The target is a putative tail protein from Mycolicibacterium sp.

Target sequence, possibly one domain of the protein: MMTFKKDPGEKLDYAFDWDDDTQGPYLESGETISASAWVVPSGITEVSASYTDTITKIWLSGGTEGTSYELENTITTSEGRIVVRSFIVVVEER

Starting nanobody (VHH) binder, numbered sequentially along the chain: QVQLQESGGGLVQPGGSLRLSCAASGDTSRVNLVGWYRQAPGHQRELVAVKANRGIWAYTESVKGRFTISRDNARKMVYLQMNSLKPEDTAVYYCNAENIDYDDDDDDNFDYWGQGTQVTVSS

Here is the predicted structure of the unmutated complex.
Amino acid sequence: MMTFKKDPGEKLDYAFDWDDDTQGPYLESGETISASAWVVPSGITEVSASYTDTITKIWLSGGTEGTSYELENTITTSEGRIVVRSFIVVVEER
Amino acid sequence: QVQLQESGGGLVQPGGSLRLSCAASGDTSRVNLVGWYRQAPGHQRELVAVKANRGIWAYTESVKGRFTISRDNARKMVYLQMNSLKPEDTAVYYCNAENIDYDDDDDDNFDYWGQGTQVTVSS
Repeated sequence: MMTFKKDPGEKLDYAFDWDDDTQGPYLESGETISASAWVVPSGITEVSASYTDTITKIWLSGGTEGTSYELENTITTSEGRIVVRSFIVVVEER
Repeated sequence: QVQLQESGGGLVQPGGSLRLSCAASGDTSRVNLVGWYRQAPGHQRELVAVKANRGIWAYTESVKGRFTISRDNARKMVYLQMNSLKPEDTAVYYCNAENIDYDDDDDDNFDYWGQGTQVTVSS
């Protein structure tokens, strides 16, 4: 599970490429994202979220110094699959 | 150990472009996160862009749509393509390489930095 560092004052976008095949793609050839949802823990703010056929994105702001937040993204695909990915943001003042 | 060497900085006019390069040497097989940070005089070092394995990346808002991080594993290179440069982008840019993994023993974690390359955007 990947971990990123963030300052409380920064606003950053984070993205998953679901068709990236570095570790094996999550989508089959021609399969696309038909829905995307994020679970965002209390204490960090989802500014916005969006997706394309293969990429999901979330803009995050805020967070409390010294706190780790697990962001969970669930997609539904064009073939009806439900797939989940997560990453962690550790908030530290810079 | 991993050593990082940045290049490609310089003086450029507003609206111009630069491509920063970061050459990695040593054992890069366990690097799972690469990134670019910058520091202007009187400011803290700030994240510009990071790219992780498994198709995940992040950018700071001030560079969104203008900068692109990429990685060439075969050449052990990390790049930052910088377009539509603004005076506010003036800083020393640092390359970063990390191995951070929650699911493994933490004594394999590491964090390496280059010496920095100056980017100056002025007319």

All structures and mutational effects described here are computed, and none has been measured experimentally.

Design 1 introduces Arg54Leu into CDR2 of the binder, and predicted binding is essentially unchanged relative to the running best, the starting sequence. A long, positively charged side chain gives way to a shorter hydrophobic one. Neither version can be placed on the target with confidence, so no contacts can be compared, and the mutation is not kept.

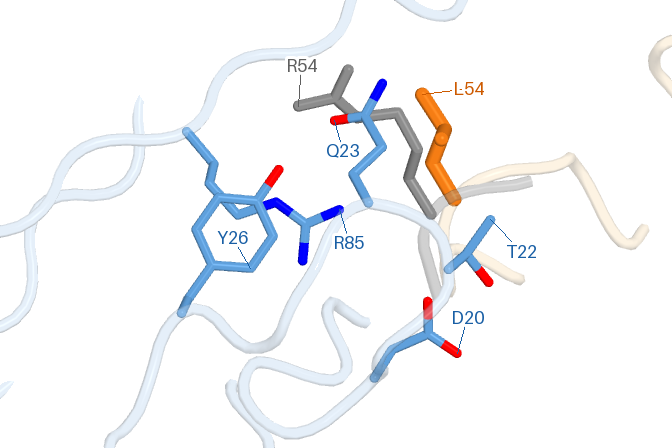
Arg54Leu near target Gln23, Tyr26 and Arg85, with the old side chain in gray, the new one in orange and target residues in blue, as in all close-ups. In every panel, a dashed line is a polar contact in that particular model; the description keeps to bonds found in a majority of the models.

In design 2, the Gly55Met variant, the modelled interaction with the target is weakened. The mutation adds a long side chain to CDR2 where there was none and restricts the backbone. Either could be costly, but the binding mode is uncertain both before and after. Gly55 stays.

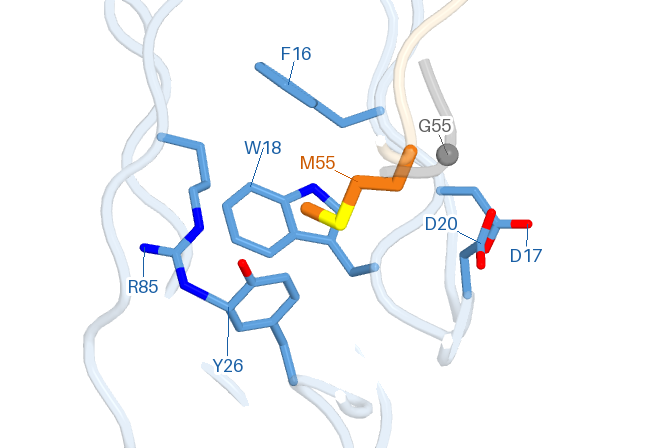
Gly55Met with target Phe16, Asp17, Trp18 and Asp20.

Per the model, Asn32Ser in CDR1 (design 3) probably does not alter affinity for the target. Asn32 has no dependable placement in the starting complex, and the smaller serine forms no persistent contact with the target. This exchange of polar residues is not carried forward.

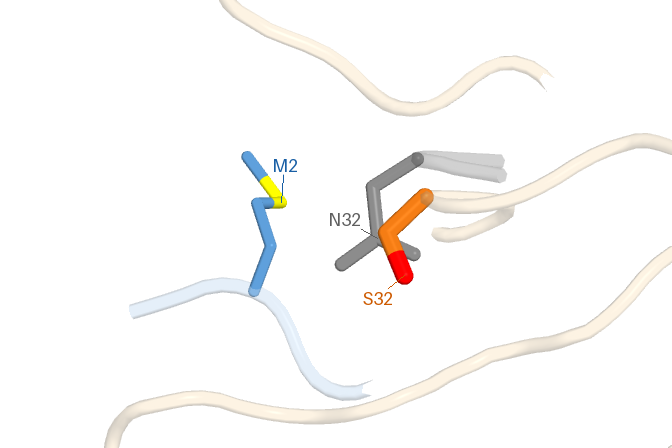
Asn32Ser with target Met2.

Relative to the running best, Ile100Tyr in CDR3 (design 4) gives a roughly equivalent predicted binder. Tyrosine offers an aromatic ring and a hydroxyl in place of a branched aliphatic group, but the complex remains poorly defined and no partner can be assigned to either residue. Ile100 is retained.

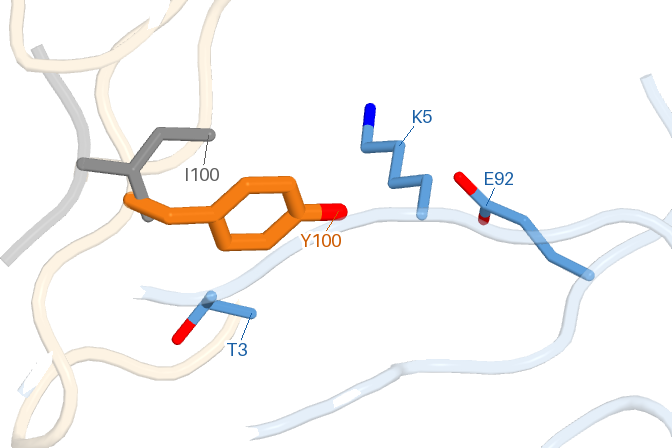
Ile100Tyr with target Thr3, Lys5 and Glu92.

Design 5, Tyr59Phe at the end of CDR2, is likely a wash for predicted binding. It removes only the ring hydroxyl. Because neither version docks convincingly, the result says little about the value of that group, and the tyrosine remains.

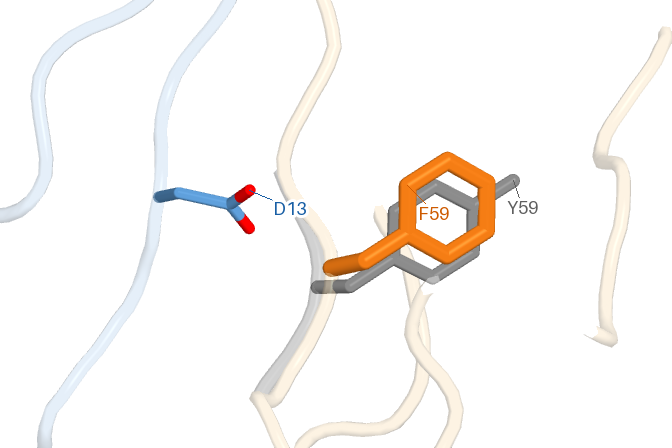
Tyr59Phe with target Asp13.

For Tyr102Thr in CDR3 (design 6), computed binding is about the same as for the running best. Replacing the large aromatic residue with a small polar one leaves the orientation on the target unresolved. The starting sequence continues as the running best.

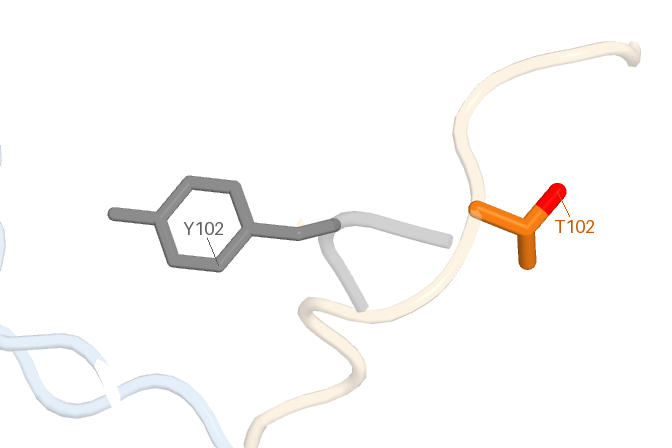
Tyr102Thr, with the old binder laid onto the new pose and no target residue close enough to be drawn.

In design 7, the Ala58His variant, the predicted interaction is weakened. A bulky, polar ring may be hard to accommodate at this CDR2 position, although neither complex is reliable enough to identify a clash. The mutation is discarded.

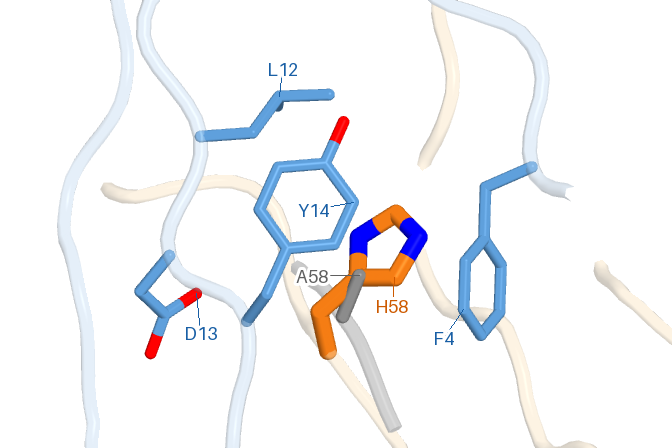
Ala58His with target Phe4, Leu12, Asp13 and Tyr14.

Per the model, Ala58Val (design 8) probably boosts affinity for the target. Where the alanine version had no settled binding mode, Val58 now rests against target Phe4, Leu12 and Tyr14, a hydrophobic patch formed by strand residues. Valine is compact, nonpolar and well suited to β-strands, so it plausibly supplies enough packing to settle a loosely anchored CDR2. This design becomes the running best.

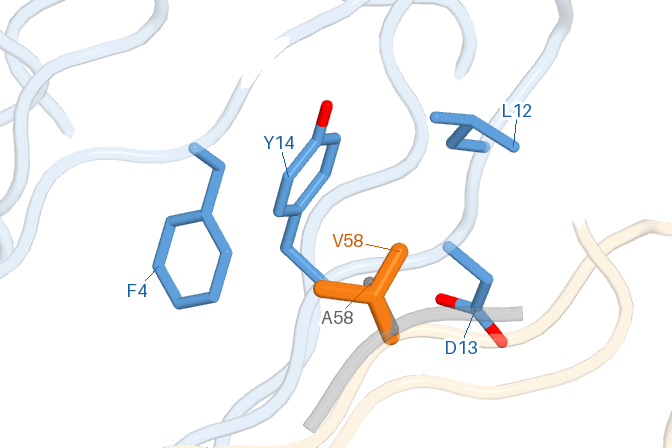
Ala58Val with target Phe4, Leu12 and Tyr14.

Relative to the running best, Val58Ser (design 9) makes a poorer predicted binder. The packing of Val58 on target Phe4, Leu12 and Tyr14 is given up, and the complex again becomes uncertain. In this sequence context, the binder seems to depend on that nonpolar contact to hold its place. Val58 is kept.

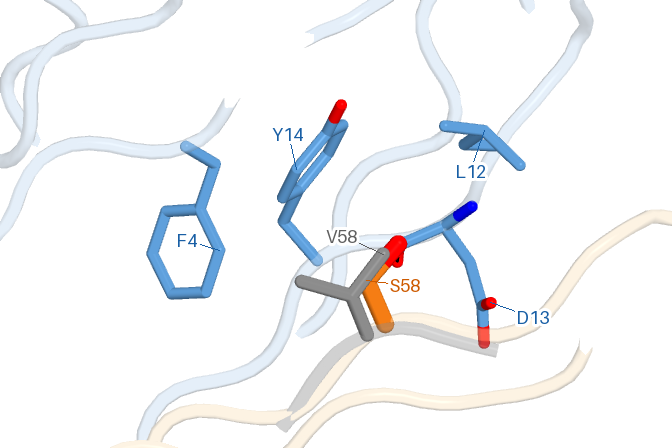
Val58Ser with target Phe4, Leu12, Asp13 and Tyr14.

Design 10, Gly55Asn, is likely a major setback for predicted binding. In the running best, the backbone of Gly55 hydrogen bonds to the backbone of target Asp17 and also to target Asp20. With asparagine, the binder has no reliable placement. The close backbone approach may leave no room for a side chain, or may require a conformation that glycine adopts most easily. The mutation is rejected.

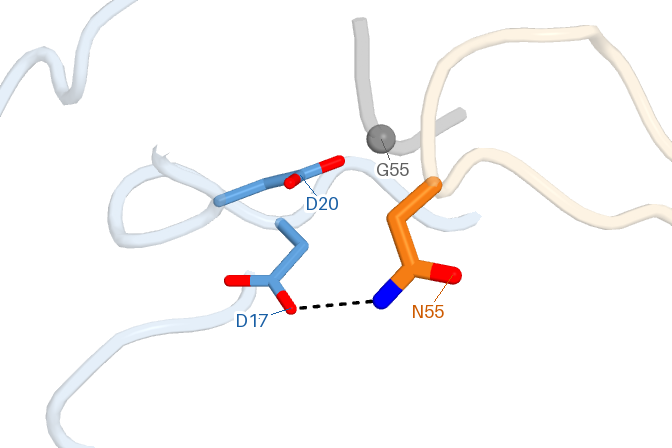
Gly55Asn with target Asp17 and Asp20.

For Trp57Asn in CDR2 (design 11), computed binding is greatly weakened relative to the running best. Trp57 pairs its backbone with that of target Ala15 and lies against target Ala15 and Asp17. Asparagine could in principle keep the backbone bond, yet the defined complex is lost. This suggests that the broad indole surface is needed to support the pairing, and Trp57 stays.

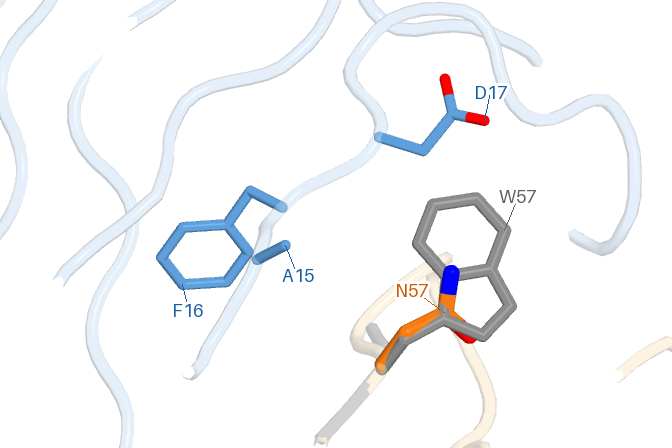
Trp57Asn with target Ala15, Phe16 and Asp17.

In design 12, which tests Arg54Leu on the Val58 background, the modelled interaction is weakened. Arg54 hydrogen bonds to target Tyr26 and, through its backbone, to target Gln23 and Arg85, although its positive charge lies close to that of Arg85. Leucine removes the like-charge pairing, keeps the backbone bond to Arg85 and packs against Gln23, but loses the hydrogen bonds to Gln23 and Tyr26. Relieving the repulsion apparently is not enough to help, and the contacts do not establish which change causes the decline. Arg54 is retained.

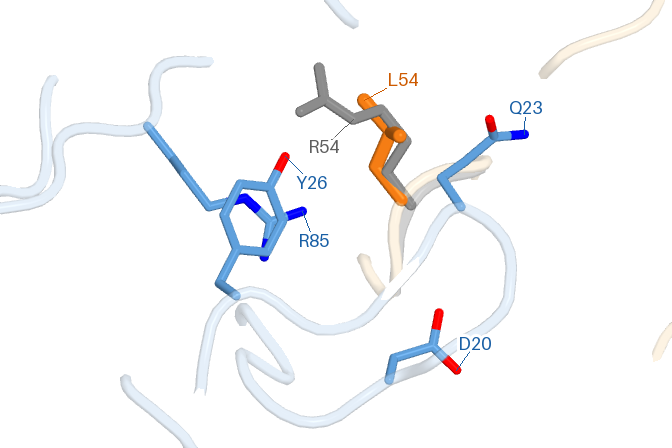
Arg54Leu with target Gln23, Tyr26 and Arg85.

Per the model, Gly55Leu (design 13) probably lowers affinity sharply. The glycine backbone bonds to target Asp17 and Asp20 give way to a complex that cannot be modelled with confidence. Methionine, asparagine and leucine have now all fared worse than glycine, which points to a constraint on space or backbone shape more than on polarity. Gly55 stays.

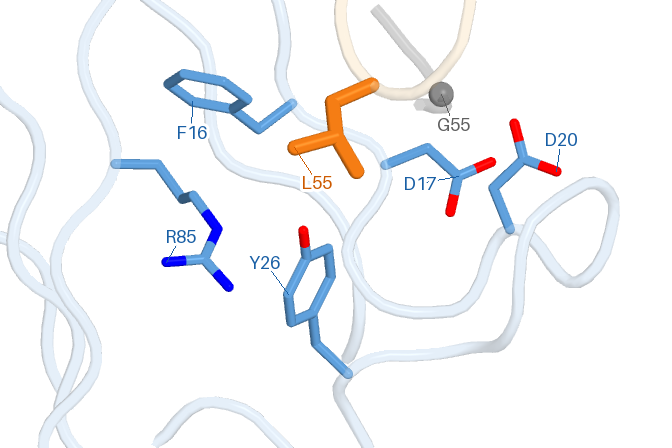
Gly55Leu with target Phe16, Asp17 and Asp20.

Relative to the running best, Ala52Asn in CDR2 (design 14) makes a much poorer predicted binder. The methyl group of Ala52 sits against target Met2 and Phe4, whereas the asparagine variant finds no clear binding mode. A larger, polar amide probably crowds these nonpolar side chains, which offer little to replace its hydrogen bonds with water. The mutation is dropped.

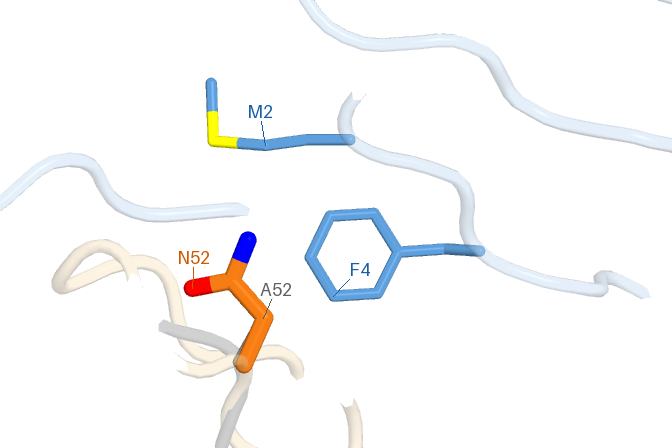
Ala52Asn with target Met2 and Phe4.

Design 15, Arg54Trp, is likely a setback for predicted binding. Arginine's hydrogen bonds with target Gln23, Tyr26 and Arg85 are replaced by an uncertain arrangement. The rigid double ring may be too large for this site, though no dependable contacts are available to confirm that. The Val58 design remains the running best.

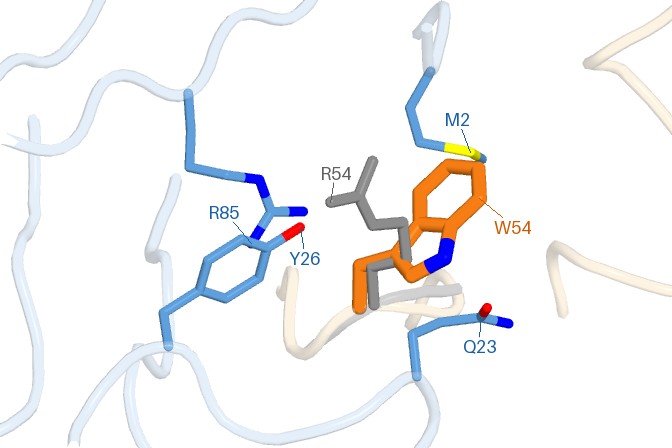
Arg54Trp with target Met2, Gln23, Tyr26 and Arg85.

For Ile56Met in CDR2 (design 16), computed binding is greatly improved relative to the running best. Ile56 packs against target Met2, Phe4 and Phe16. Methionine keeps all of these contacts and also reaches target Phe87. Its longer, unbranched and flexible side chain probably fills this largely aromatic pocket more completely, and its sulfur is well suited to lying against aromatic rings. The design carrying Met56 and Val58 becomes the running best.

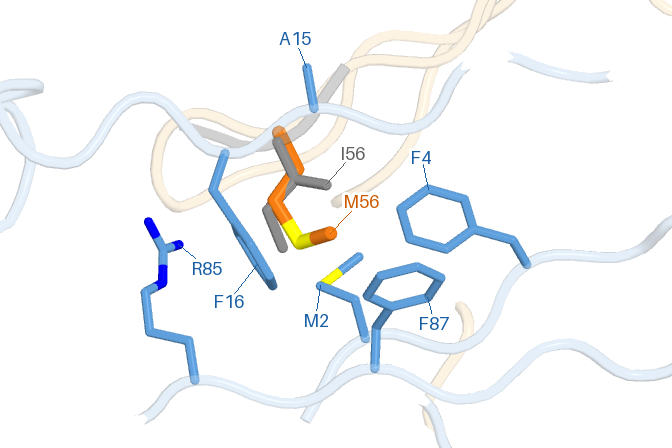
Ile56Met with target Met2, Phe4, Phe16 and Phe87.

In design 17, the Arg54Phe variant, the predicted interaction is preserved at about the same level. Like arginine in this background, phenylalanine packs on target Gln23 and makes a backbone hydrogen bond to target Arg85. It loses the bond to target Tyr26, but avoids the like charge near Arg85 and adds contact with target Met2, which binder Leu33 now touches as well. These gains and losses may roughly cancel, indicating that the Tyr26 bond is dispensable here. The mutation is not carried forward.

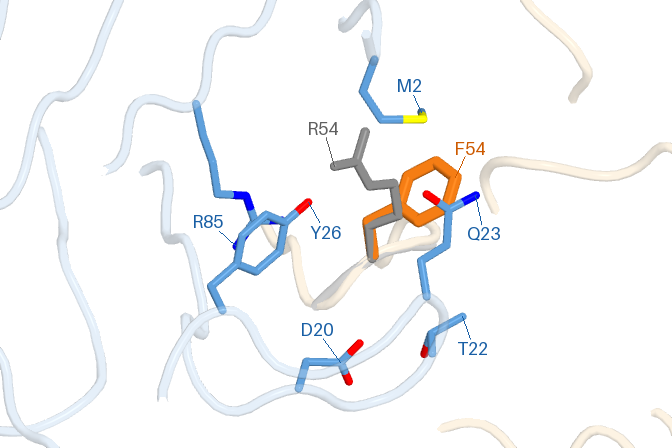
Arg54Phe with target Met2, Gln23, Tyr26 and Arg85.

Per the model, Val58Ser on the Met56 background (design 18) probably boosts affinity for the target. Serine gives up valine's contacts with target Phe4 and Leu12, still packs on target Tyr14, and hydrogen bonds to the backbone of target Asp13. The neighbouring binder residue, Tyr59, also gains packing and a backbone hydrogen bond with Asp13.

The same mutation was unfavorable in design 9, which differs only in having Ile56. A plausible reading is that, once Met56 anchors the binder, position 58 no longer has to supply as much hydrophobic packing, and a small hydroxyl side chain can draw this segment closer to the target strand. The design with Met56 and Ser58 becomes the running best.

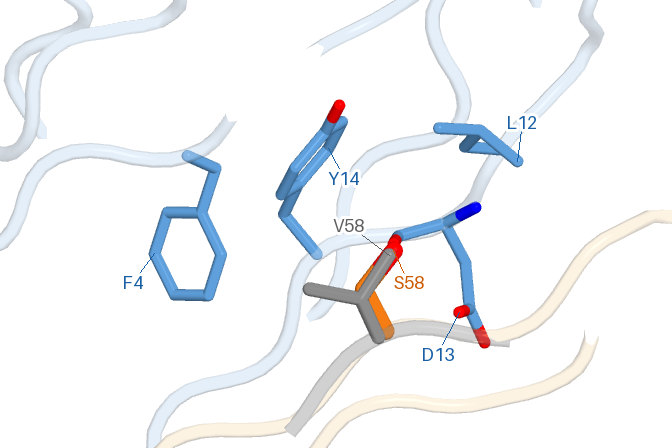
Val58Ser with target Phe4, Leu12, Asp13 and Tyr14.

Relative to the running best, Trp57Tyr (design 19) makes a much poorer predicted binder. Tyrosine keeps the backbone pairing and packing with target Ala15 but no longer reaches target Ile55, and binder Tyr59 loses its packing on target Asp13. As with asparagine, the smaller side chain apparently cannot replace the indole surface, even though this one is aromatic. Trp57 is retained.

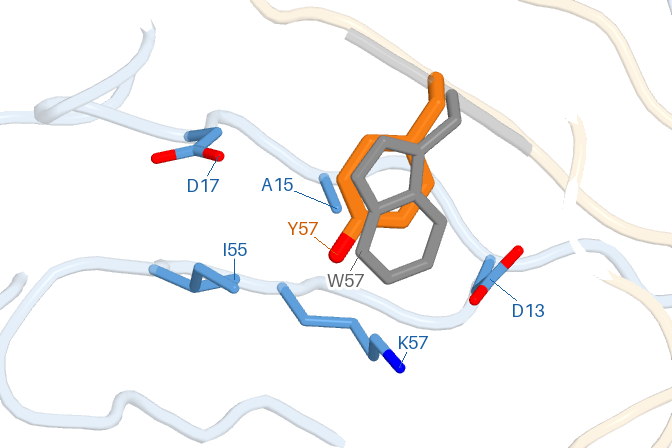
Trp57Tyr with target Asp13, Ala15, Asp17 and Ile55.

The best design overall is design 18, which differs from the start by Ile56Met and Ala58Ser, the latter reached by way of valine. It is predicted to bind far better than the starting nanobody, and its interface is modelled with confidence.

Final sequence: QVQLQESGGGLVQPGGSLRLSCAASGDTSRVNLVGWYRQAPGHQRELVAVKANRGMWSYTESVKGRFTISRDNARKMVYLQMNSLKPEDTAVYYCNAENIDYDDDDDDNFDYWGQGTQVTVSS

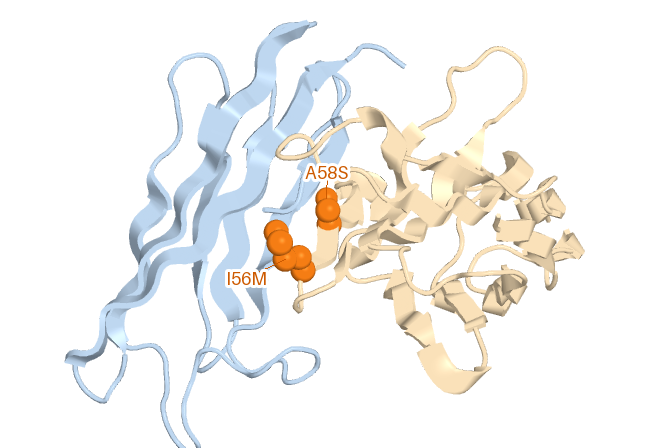
The final complex, with the target in pale blue, the binder in pale orange and the side chains that differ from the start as orange spheres.

For this target, the predictions favor a binder that lays CDR2 along an exposed strand, with binder Gly55, Trp57 and Tyr59 pairing backbone to backbone with target Asp17, Ala15 and Asp13. The pairing continues from binder Glu61 to target Lys11, where a salt bridge also forms. Beside it, binder Asn32, Leu33, Val50, Ala52 and Met56 cover the hydrophobic surface around target Met2 and Phe4. Framework residues add contacts not tested by mutation, including Leu47 on target Leu12 and Lys64 on target Trp59. CDR3 makes no steady contact.

The side chains favored by the predictions are a long, flexible hydrophobe at binder position 56 that reaches target Phe87, glycine at 55, tryptophan at 57 and a small nonpolar residue at 52. Position 58 depends on context, with valine preferred alongside Ile56 and serine alongside Met56. Position 54 accepts arginine or, in the Met56 background, phenylalanine. The predictions argue against adding a side chain at 55, shrinking the indole at 57, placing a larger polar group at 52, and using histidine at 58 or leucine or tryptophan at 54.